Client: The target is a DUF3240 domain-containing protein: MPNIWLTLLCPPSLEEKLIDQLLVTTGTQVFTSTPVAAHGLSTSALDPVEQVMGRARAVQIQLVVDQDHVIHLLDTLREQFPRTGLRFWTSQINLLGELA

The starting antibody Fv has these heavy and light chains: VH: QVQLKQSGAELVRPGASVKLSCKASGYTFTDYYINWLKKRPGQGLEWIARINLDNGVTYYNENFKDKATLTAEKSSSNVYMQLSSLTSEDSAVYFCARNPIRPEVGGSNDLDVWGTGTTVTVSS VL: DIVMTQSQKFMSTSGGDRVSITCKTSQNLLGLVAWFQQKPGQSPKLLIYSTSNRHTGVSDRFTGSGSGTEFIFTISYAQSEDLADYFCHQIIVKPQTFGAGTKLELK

In silico complex, binder last:
């Protein structure tokens, strides 16, 4: 099926719980997490060190999901992580594979 | 037969509250969300809120969070929406409609079955 | 909020003609746009989901197409039973939102 490249941006404090939820929801699909610096966040979302530096620590999680599953995944995340400020964006993938 | 049967028409006064019901039958109740929607004459549909019938979690349109409250009774396969502090702007037909919680439920991935609708008239 | 724009409020048919209704979305929705029919005094009925998939039991006279932010609903041979309101819907971004509708009328 068509594959969607889903990217999630979360605070580091949510990383472990979010990864656990993704493993349960997507089964054995491979995904990645990367520590990043996030820019453009409101100062109310920043701790004192982040306010001085003008950026937030965040984790970027990337995975591939089927088009038909993305509705349900996002709904699950909305239910499990309400009002946490999770951001997401998507891209379409033209070709996906594994080199055996 | 998959059905969502809604309670009958309501005539209420401004400032009152009303509780609308939606009874599900013919399918596994806990496999679906139940959504509530508002339809005023000459206007498009507005989504009010939904409830996950597996875990009870609700999600509200911000515009309705102080107006509507969703509850459910799993034992009777009923979902309820209470509308509070009614005004003439709340006069509408209200629908319940289901959509699947998980891809394994199958079928269409939108609002595939709708209730019969409940007309609420707020008279001043 | 995702805006679903149906620029045609009314469409006319003489019967037997092809009718097409357009829905523009304010964001790409991954093709997850549905079409509904509502006749006076009745509940909406799902016709098309995910751009082009026909819901079970829906006539093959009803088709959907589109990509990106523009979606088209087509009735290949309009009949008197097709006189209704038609509206698009998205469910992937909350709040869910609907087009304002297009009323198919007899010319």

Where do they meet?

Consultant: Mainly along a target helix. With each chain numbered sequentially, heavy Tyr33, Arg50 and Asn52 gather around the target's acidic Asp75 and Glu79. Light Leu30, Leu32 and Ile92 cover a hydrophobic patch that includes target Val70, Ile71 and Leu74, while heavy Tyr59 and light Lys94 lie against target Arg78. All structures and binding effects here are computed predictions, not laboratory measurements.

Client: In the first step, is binding preserved with heavy Asn99Tyr and light Lys94Phe?

Consultant: Yes, predicted binding is essentially preserved. Heavy Tyr99 gains contact with target Ile71 and His72. Light Phe94 stays against target Arg78, removing both a like-charge pairing there and a salt bridge to target Asp75. Gains and losses may cancel. The start remains the parent sequence, the best design so far.

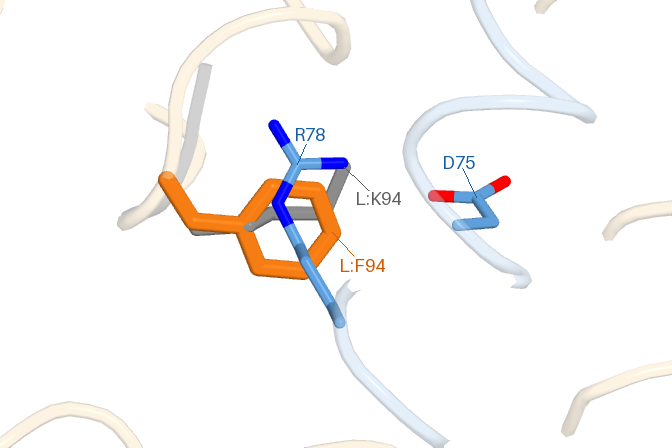
Light Lys94Phe is shown near target Asp75 and Arg78, with the old side chain gray, the new one orange and target residues blue. Dashes in these pictures mark polar contacts in a single prediction; the description keeps to bonds found in a majority of the models.

Client: Is binding lost with heavy Tyr59Arg?

Consultant: No, it's predicted to hold. Arginine rests against target Arg78 as tyrosine does, and the nearby like charges seem tolerated. The parent sequence stays.

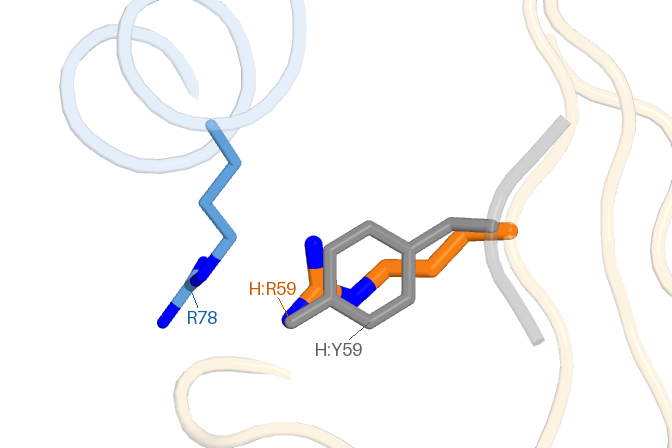
Heavy Tyr59Arg is shown beside target Arg78.

Client: Would heavy Tyr33Asn with light Leu30Ile leave binding unaffected?

Consultant: Yes, essentially unaffected in the model. Heavy Asn33 loses tyrosine's hydrogen bond to target Glu79, and heavy Arg50 its salt bridge to target Asp75. Light Ile30 keeps target Ile4, Gln67 and Val70 but leaves Thr90. New contacts, including a backbone hydrogen bond from heavy Pro100 to target His72, may compensate. Neither replacement is kept.

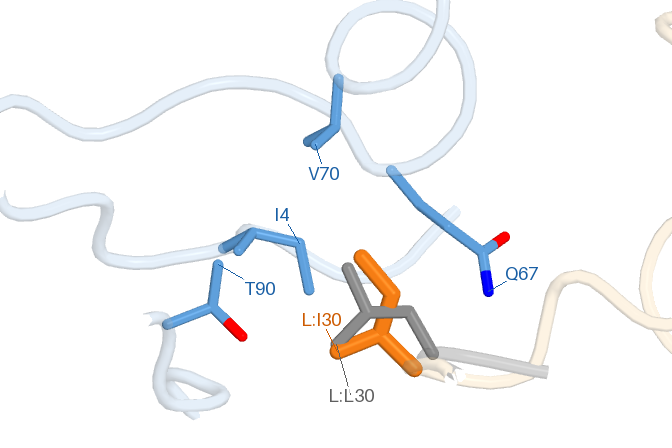
Light Leu30Ile is shown among target Ile4, Gln67, Val70 and Thr90.

Client: Is light Val93Ile with light Lys94Phe worse at binding than the parent sequence?

Consultant: No, it is predicted to be better. Light Val93 only grazes target Arg78, whereas the longer isoleucine reaches target Phe88 on a strand. Light Phe94 again gives up the salt bridge and removes a positive charge beside target Arg78. Added hydrophobic contact plausibly helps, though neither replacement is tested alone. Both carry forward.

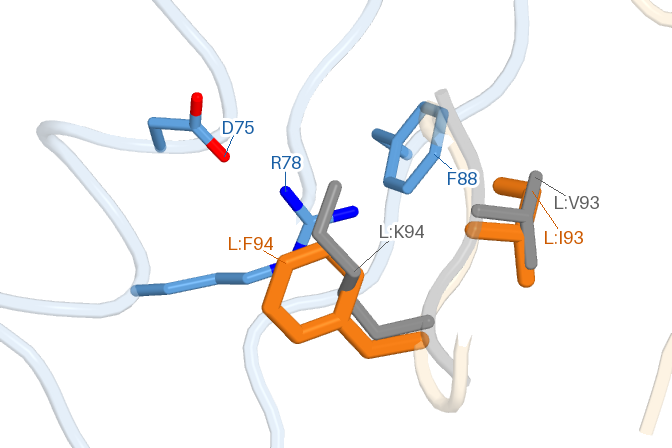
Light Val93Ile and Lys94Phe are shown with target Asp75, Arg78 and Phe88.

Client: Is binding preserved with heavy Arg102Met?

Consultant: Yes, expected binding is about the same. Methionine lies against target His72 as arginine does, suggesting that the charge is dispensable. Heavy Pro103 loses touch with target His69 and His72 at no evident cost. The parent sequence is unchanged.

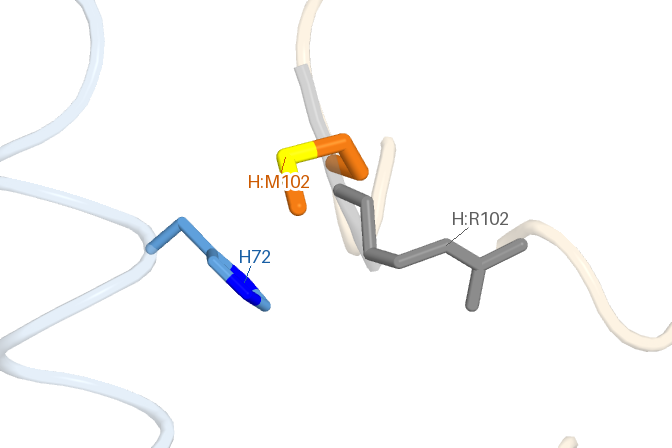
Heavy Arg102Met is shown beside target His72.

Client: Is binding lost with heavy Arg102Lys and light Leu32Asn?

Consultant: No, predicted binding improves. Heavy Lys102 has less contact with target His72 than arginine does, and light Asn32 meets target Ile71 just as leucine does. These contacts don't explain the gain. Both replacements enter the parent sequence.

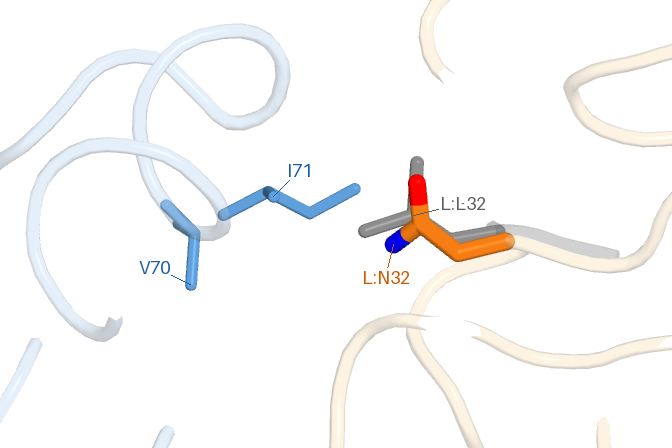
Light Leu32Asn is shown with target Val70 and Ile71.

Client: Is it true that heavy Tyr33Arg would leave binding unaffected?

Consultant: No, binding is expected to rise. Tyrosine touches target Asp75 and Glu79 and hydrogen-bonds to the latter, while arginine forms salt bridges with both. Heavy Tyr59 also gains a hydrogen bond to the backbone of target Arg78, though heavy Ile101 loses one to target His72. This lone replacement earns the credit, probably by matching the acidic pair's charge, and it is kept.

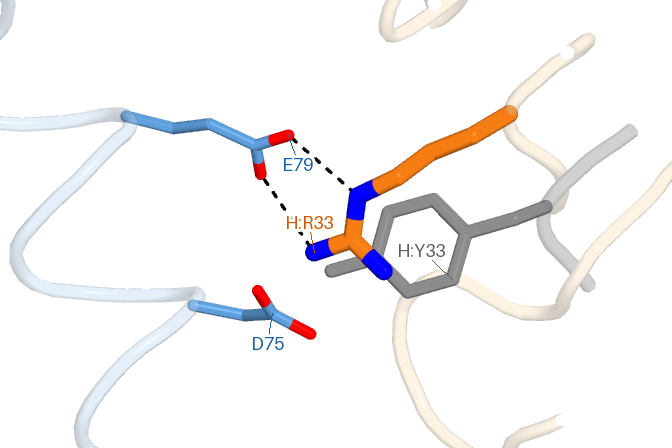
Heavy Tyr33Arg is shown with target Asp75 and Glu79.

Client: Does heavy Asn55Asp with light Asn32Asp bind worse than that parent sequence?

Consultant: Yes, far worse by prediction. The model finds no reliable placement, so the new contacts are unknown. In the parent sequence, heavy Asn55 brushes target Glu79 and Gln80, and light Asn32 meets target Ile71. Negative charge beside an acid or a hydrophobic side chain could be costly. Both replacements are dropped.

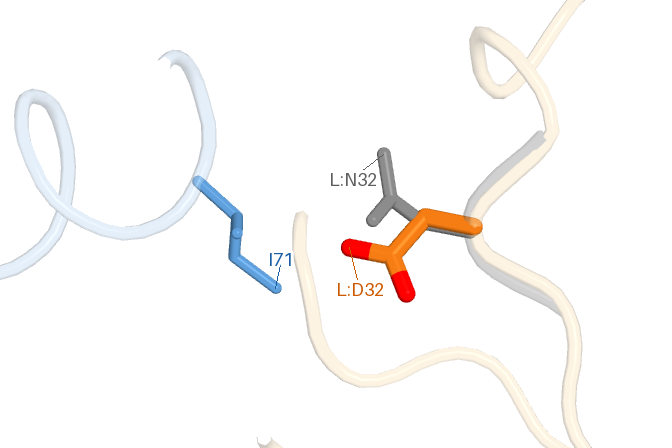
Light Asn32Asp is shown near target Ile71, with the variant laid onto the earlier design's pose.

Client: Is binding preserved with light Gly31Tyr and light His55Tyr?

Consultant: No, computed binding is reduced. Light Tyr31 leans on target Gln67, which glycine hardly reaches, but light Leu30 loses its backbone hydrogen bond to that residue and its contact with target Val70. Light position 55 makes no lasting target contact either way. The added bulk may displace light Leu30, though either replacement could be responsible. Neither is kept.

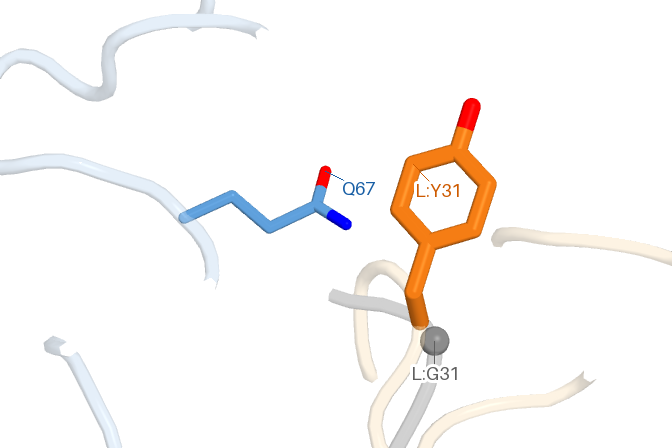
Light Gly31Tyr is shown beside target Gln67.

Client: Is binding lost with heavy Arg33Gln and light Gly31Asn?

Consultant: Yes, predicted binding declines sharply. Heavy Gln33 offers a hydrogen bond to target Asp75 in place of salt bridges to the acidic pair. Light Asn31 hydrogen-bonds to target Asp68, but light Leu30 again loses its bond to target Gln67. Lost charge and a shifted loop may both matter. The parent sequence stands.

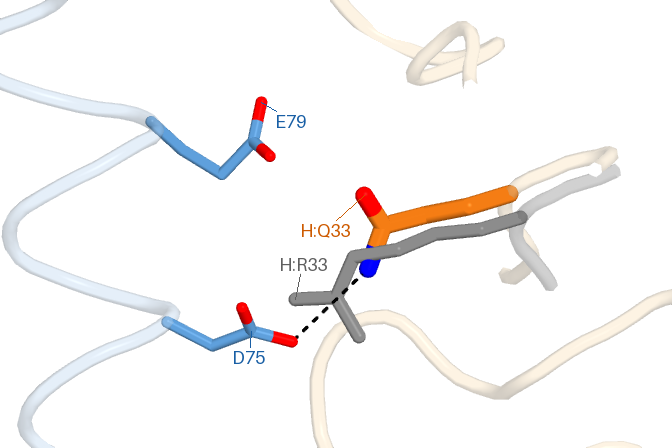
Heavy Arg33Gln is shown with target Asp75 and Glu79.

Client: Would heavy Arg50Lys with light Gly31Ala leave binding unaffected?

Consultant: No, modelled binding drops. Heavy Arg50 bridges target Asp75 and Glu79, whereas lysine holds only Glu79 and sits near the positive target Arg78. Light Ala31, like glycine, scarcely meets target Gln67, and light Asn32 loses target Ile71. Arginine's broader charged group may span the acids better, but this step doesn't isolate it. Neither replacement carries forward.

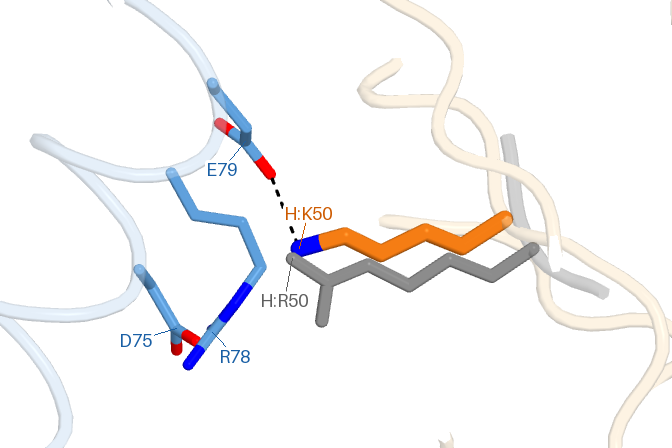
Heavy Arg50Lys is shown with target Asp75, Arg78 and Glu79.

Client: Is heavy Asn109Ser worse at binding than the parent sequence?

Consultant: No, it is predicted to be equivalent. The shorter serine gives up most of asparagine's contact with target Ile71, so that contact seems to contribute little. Asparagine stays.

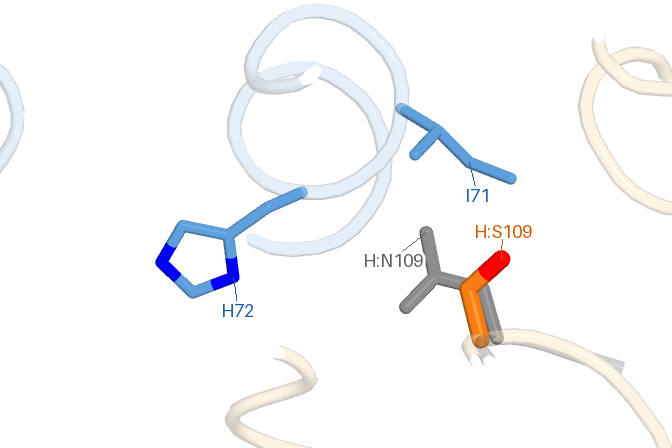
Heavy Asn109Ser is shown near target Ile71 and His72.

Client: Is binding preserved with light Gly31Ser and light Ile93Asp?

Consultant: No, it's greatly reduced in the prediction. Light Ser31 still only skims target Gln67. Light Asp93 trades contact with target Phe88 for a salt bridge to target Arg78, whose backbone loses its hydrogen bond from heavy Tyr59. The new charge pair may be a poor substitute for hydrophobic contact, though the serine could also hurt. Both are discarded.

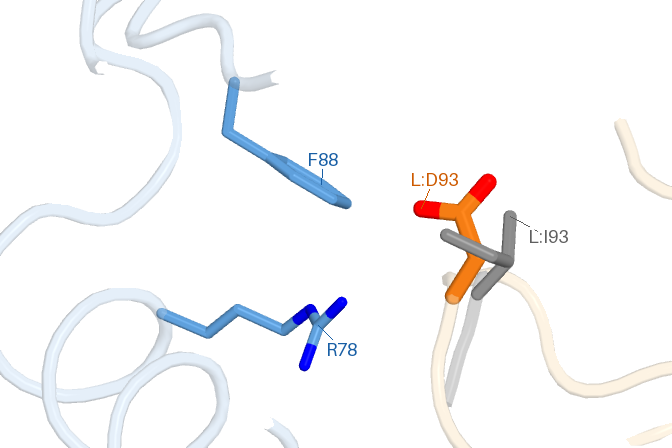
Light Ile93Asp is shown with target Arg78 and Phe88.

Client: Is binding lost with heavy Asn109Tyr and light Ile92Tyr?

Consultant: Yes, expected binding falls steeply. Both positions keep their contacts, with heavy Tyr109 adding a hydrogen bond to target Asp75 and light Tyr92 reaching target Val70 as well as Ile71 and Leu74. The contacts don't account for the fall, although two large rings might crowd the helix. The parent sequence is retained.

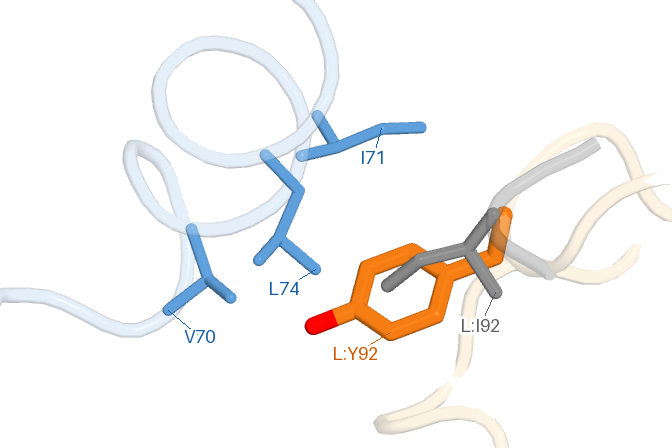
Light Ile92Tyr is shown with target Val70, Ile71 and Leu74.

Client: Is it true that heavy Asn52His with light Leu30Tyr would leave binding unaffected?

Consultant: No, predicted binding drops a long way. No trustworthy arrangement emerges to show the new contacts. In the parent sequence, heavy Asn52 hydrogen-bonds to target Glu79, and light Leu30 fits against target Gln67 and Val70. Either spot may lack room for a ring. Neither replacement is kept.

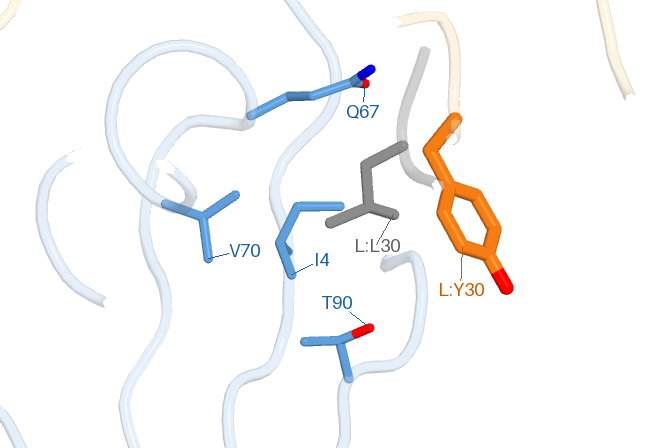
Light Leu30Tyr is laid onto the earlier design's pose, near target Ile4, Gln67, Val70 and Thr90.

Client: Which design is best overall?

Consultant: The one from step seven, carrying heavy Tyr33Arg and Arg102Lys with light Leu32Asn, Val93Ile and Lys94Phe. It is predicted to bind far better than the start, and its interface is confidently modelled.

Its sequence is: VH: QVQLKQSGAELVRPGASVKLSCKASGYTFTDYRINWLKKRPGQGLEWIARINLDNGVTYYNENFKDKATLTAEKSSSNVYMQLSSLTSEDSAVYFCARNPIKPEVGGSNDLDVWGTGTTVTVSS VL: DIVMTQSQKFMSTSGGDRVSITCKTSQNLLGNVAWFQQKPGQSPKLLIYSTSNRHTGVSDRFTGSGSGTEFIFTISYAQSEDLADYFCHQIIIFPQTFGAGTKLELK

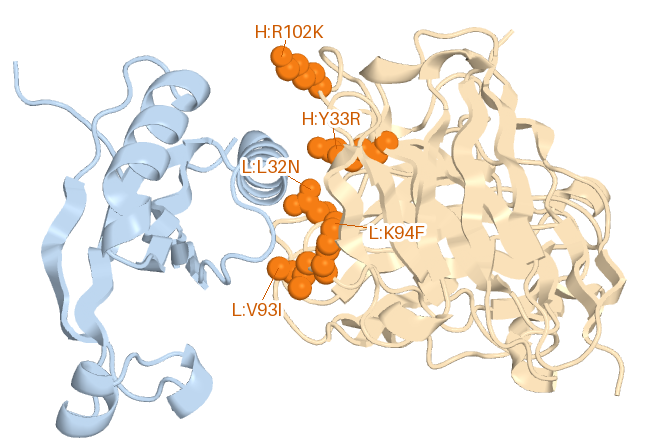
The whole final complex is shown with the target pale blue, the binder pale orange and side chains that differ from the start as orange spheres.

Client: What does this target want from a binder?

Consultant: The predictions favor arginines at heavy 33 and 50 facing target Asp75 and Glu79, with heavy Asn52 hydrogen-bonding alongside. Heavy Arg33 has the cleanest evidence. They also favor aliphatic side chains on the hydrophobic surface: light Leu30 at target Val70, light Ile92 at target Ile71 and Leu74, and light Ile93 at target Phe88. Light Phe94 and heavy Tyr59 flank target Arg78, and light Gly31 and Asn32 appear to suit their loop. Heavy positions 59, 102 and 109 tolerate some variation.

The predictions disfavor acids at heavy 55 or light 32 and 93, rings at light 30 and 92 or heavy 52 and 109, enlarging light Gly31, and giving up either arginine at the acidic pair. Those warnings come from paired replacements, so individual blame is uncertain. An extra contact or salt bridge does not by itself mean better predicted binding.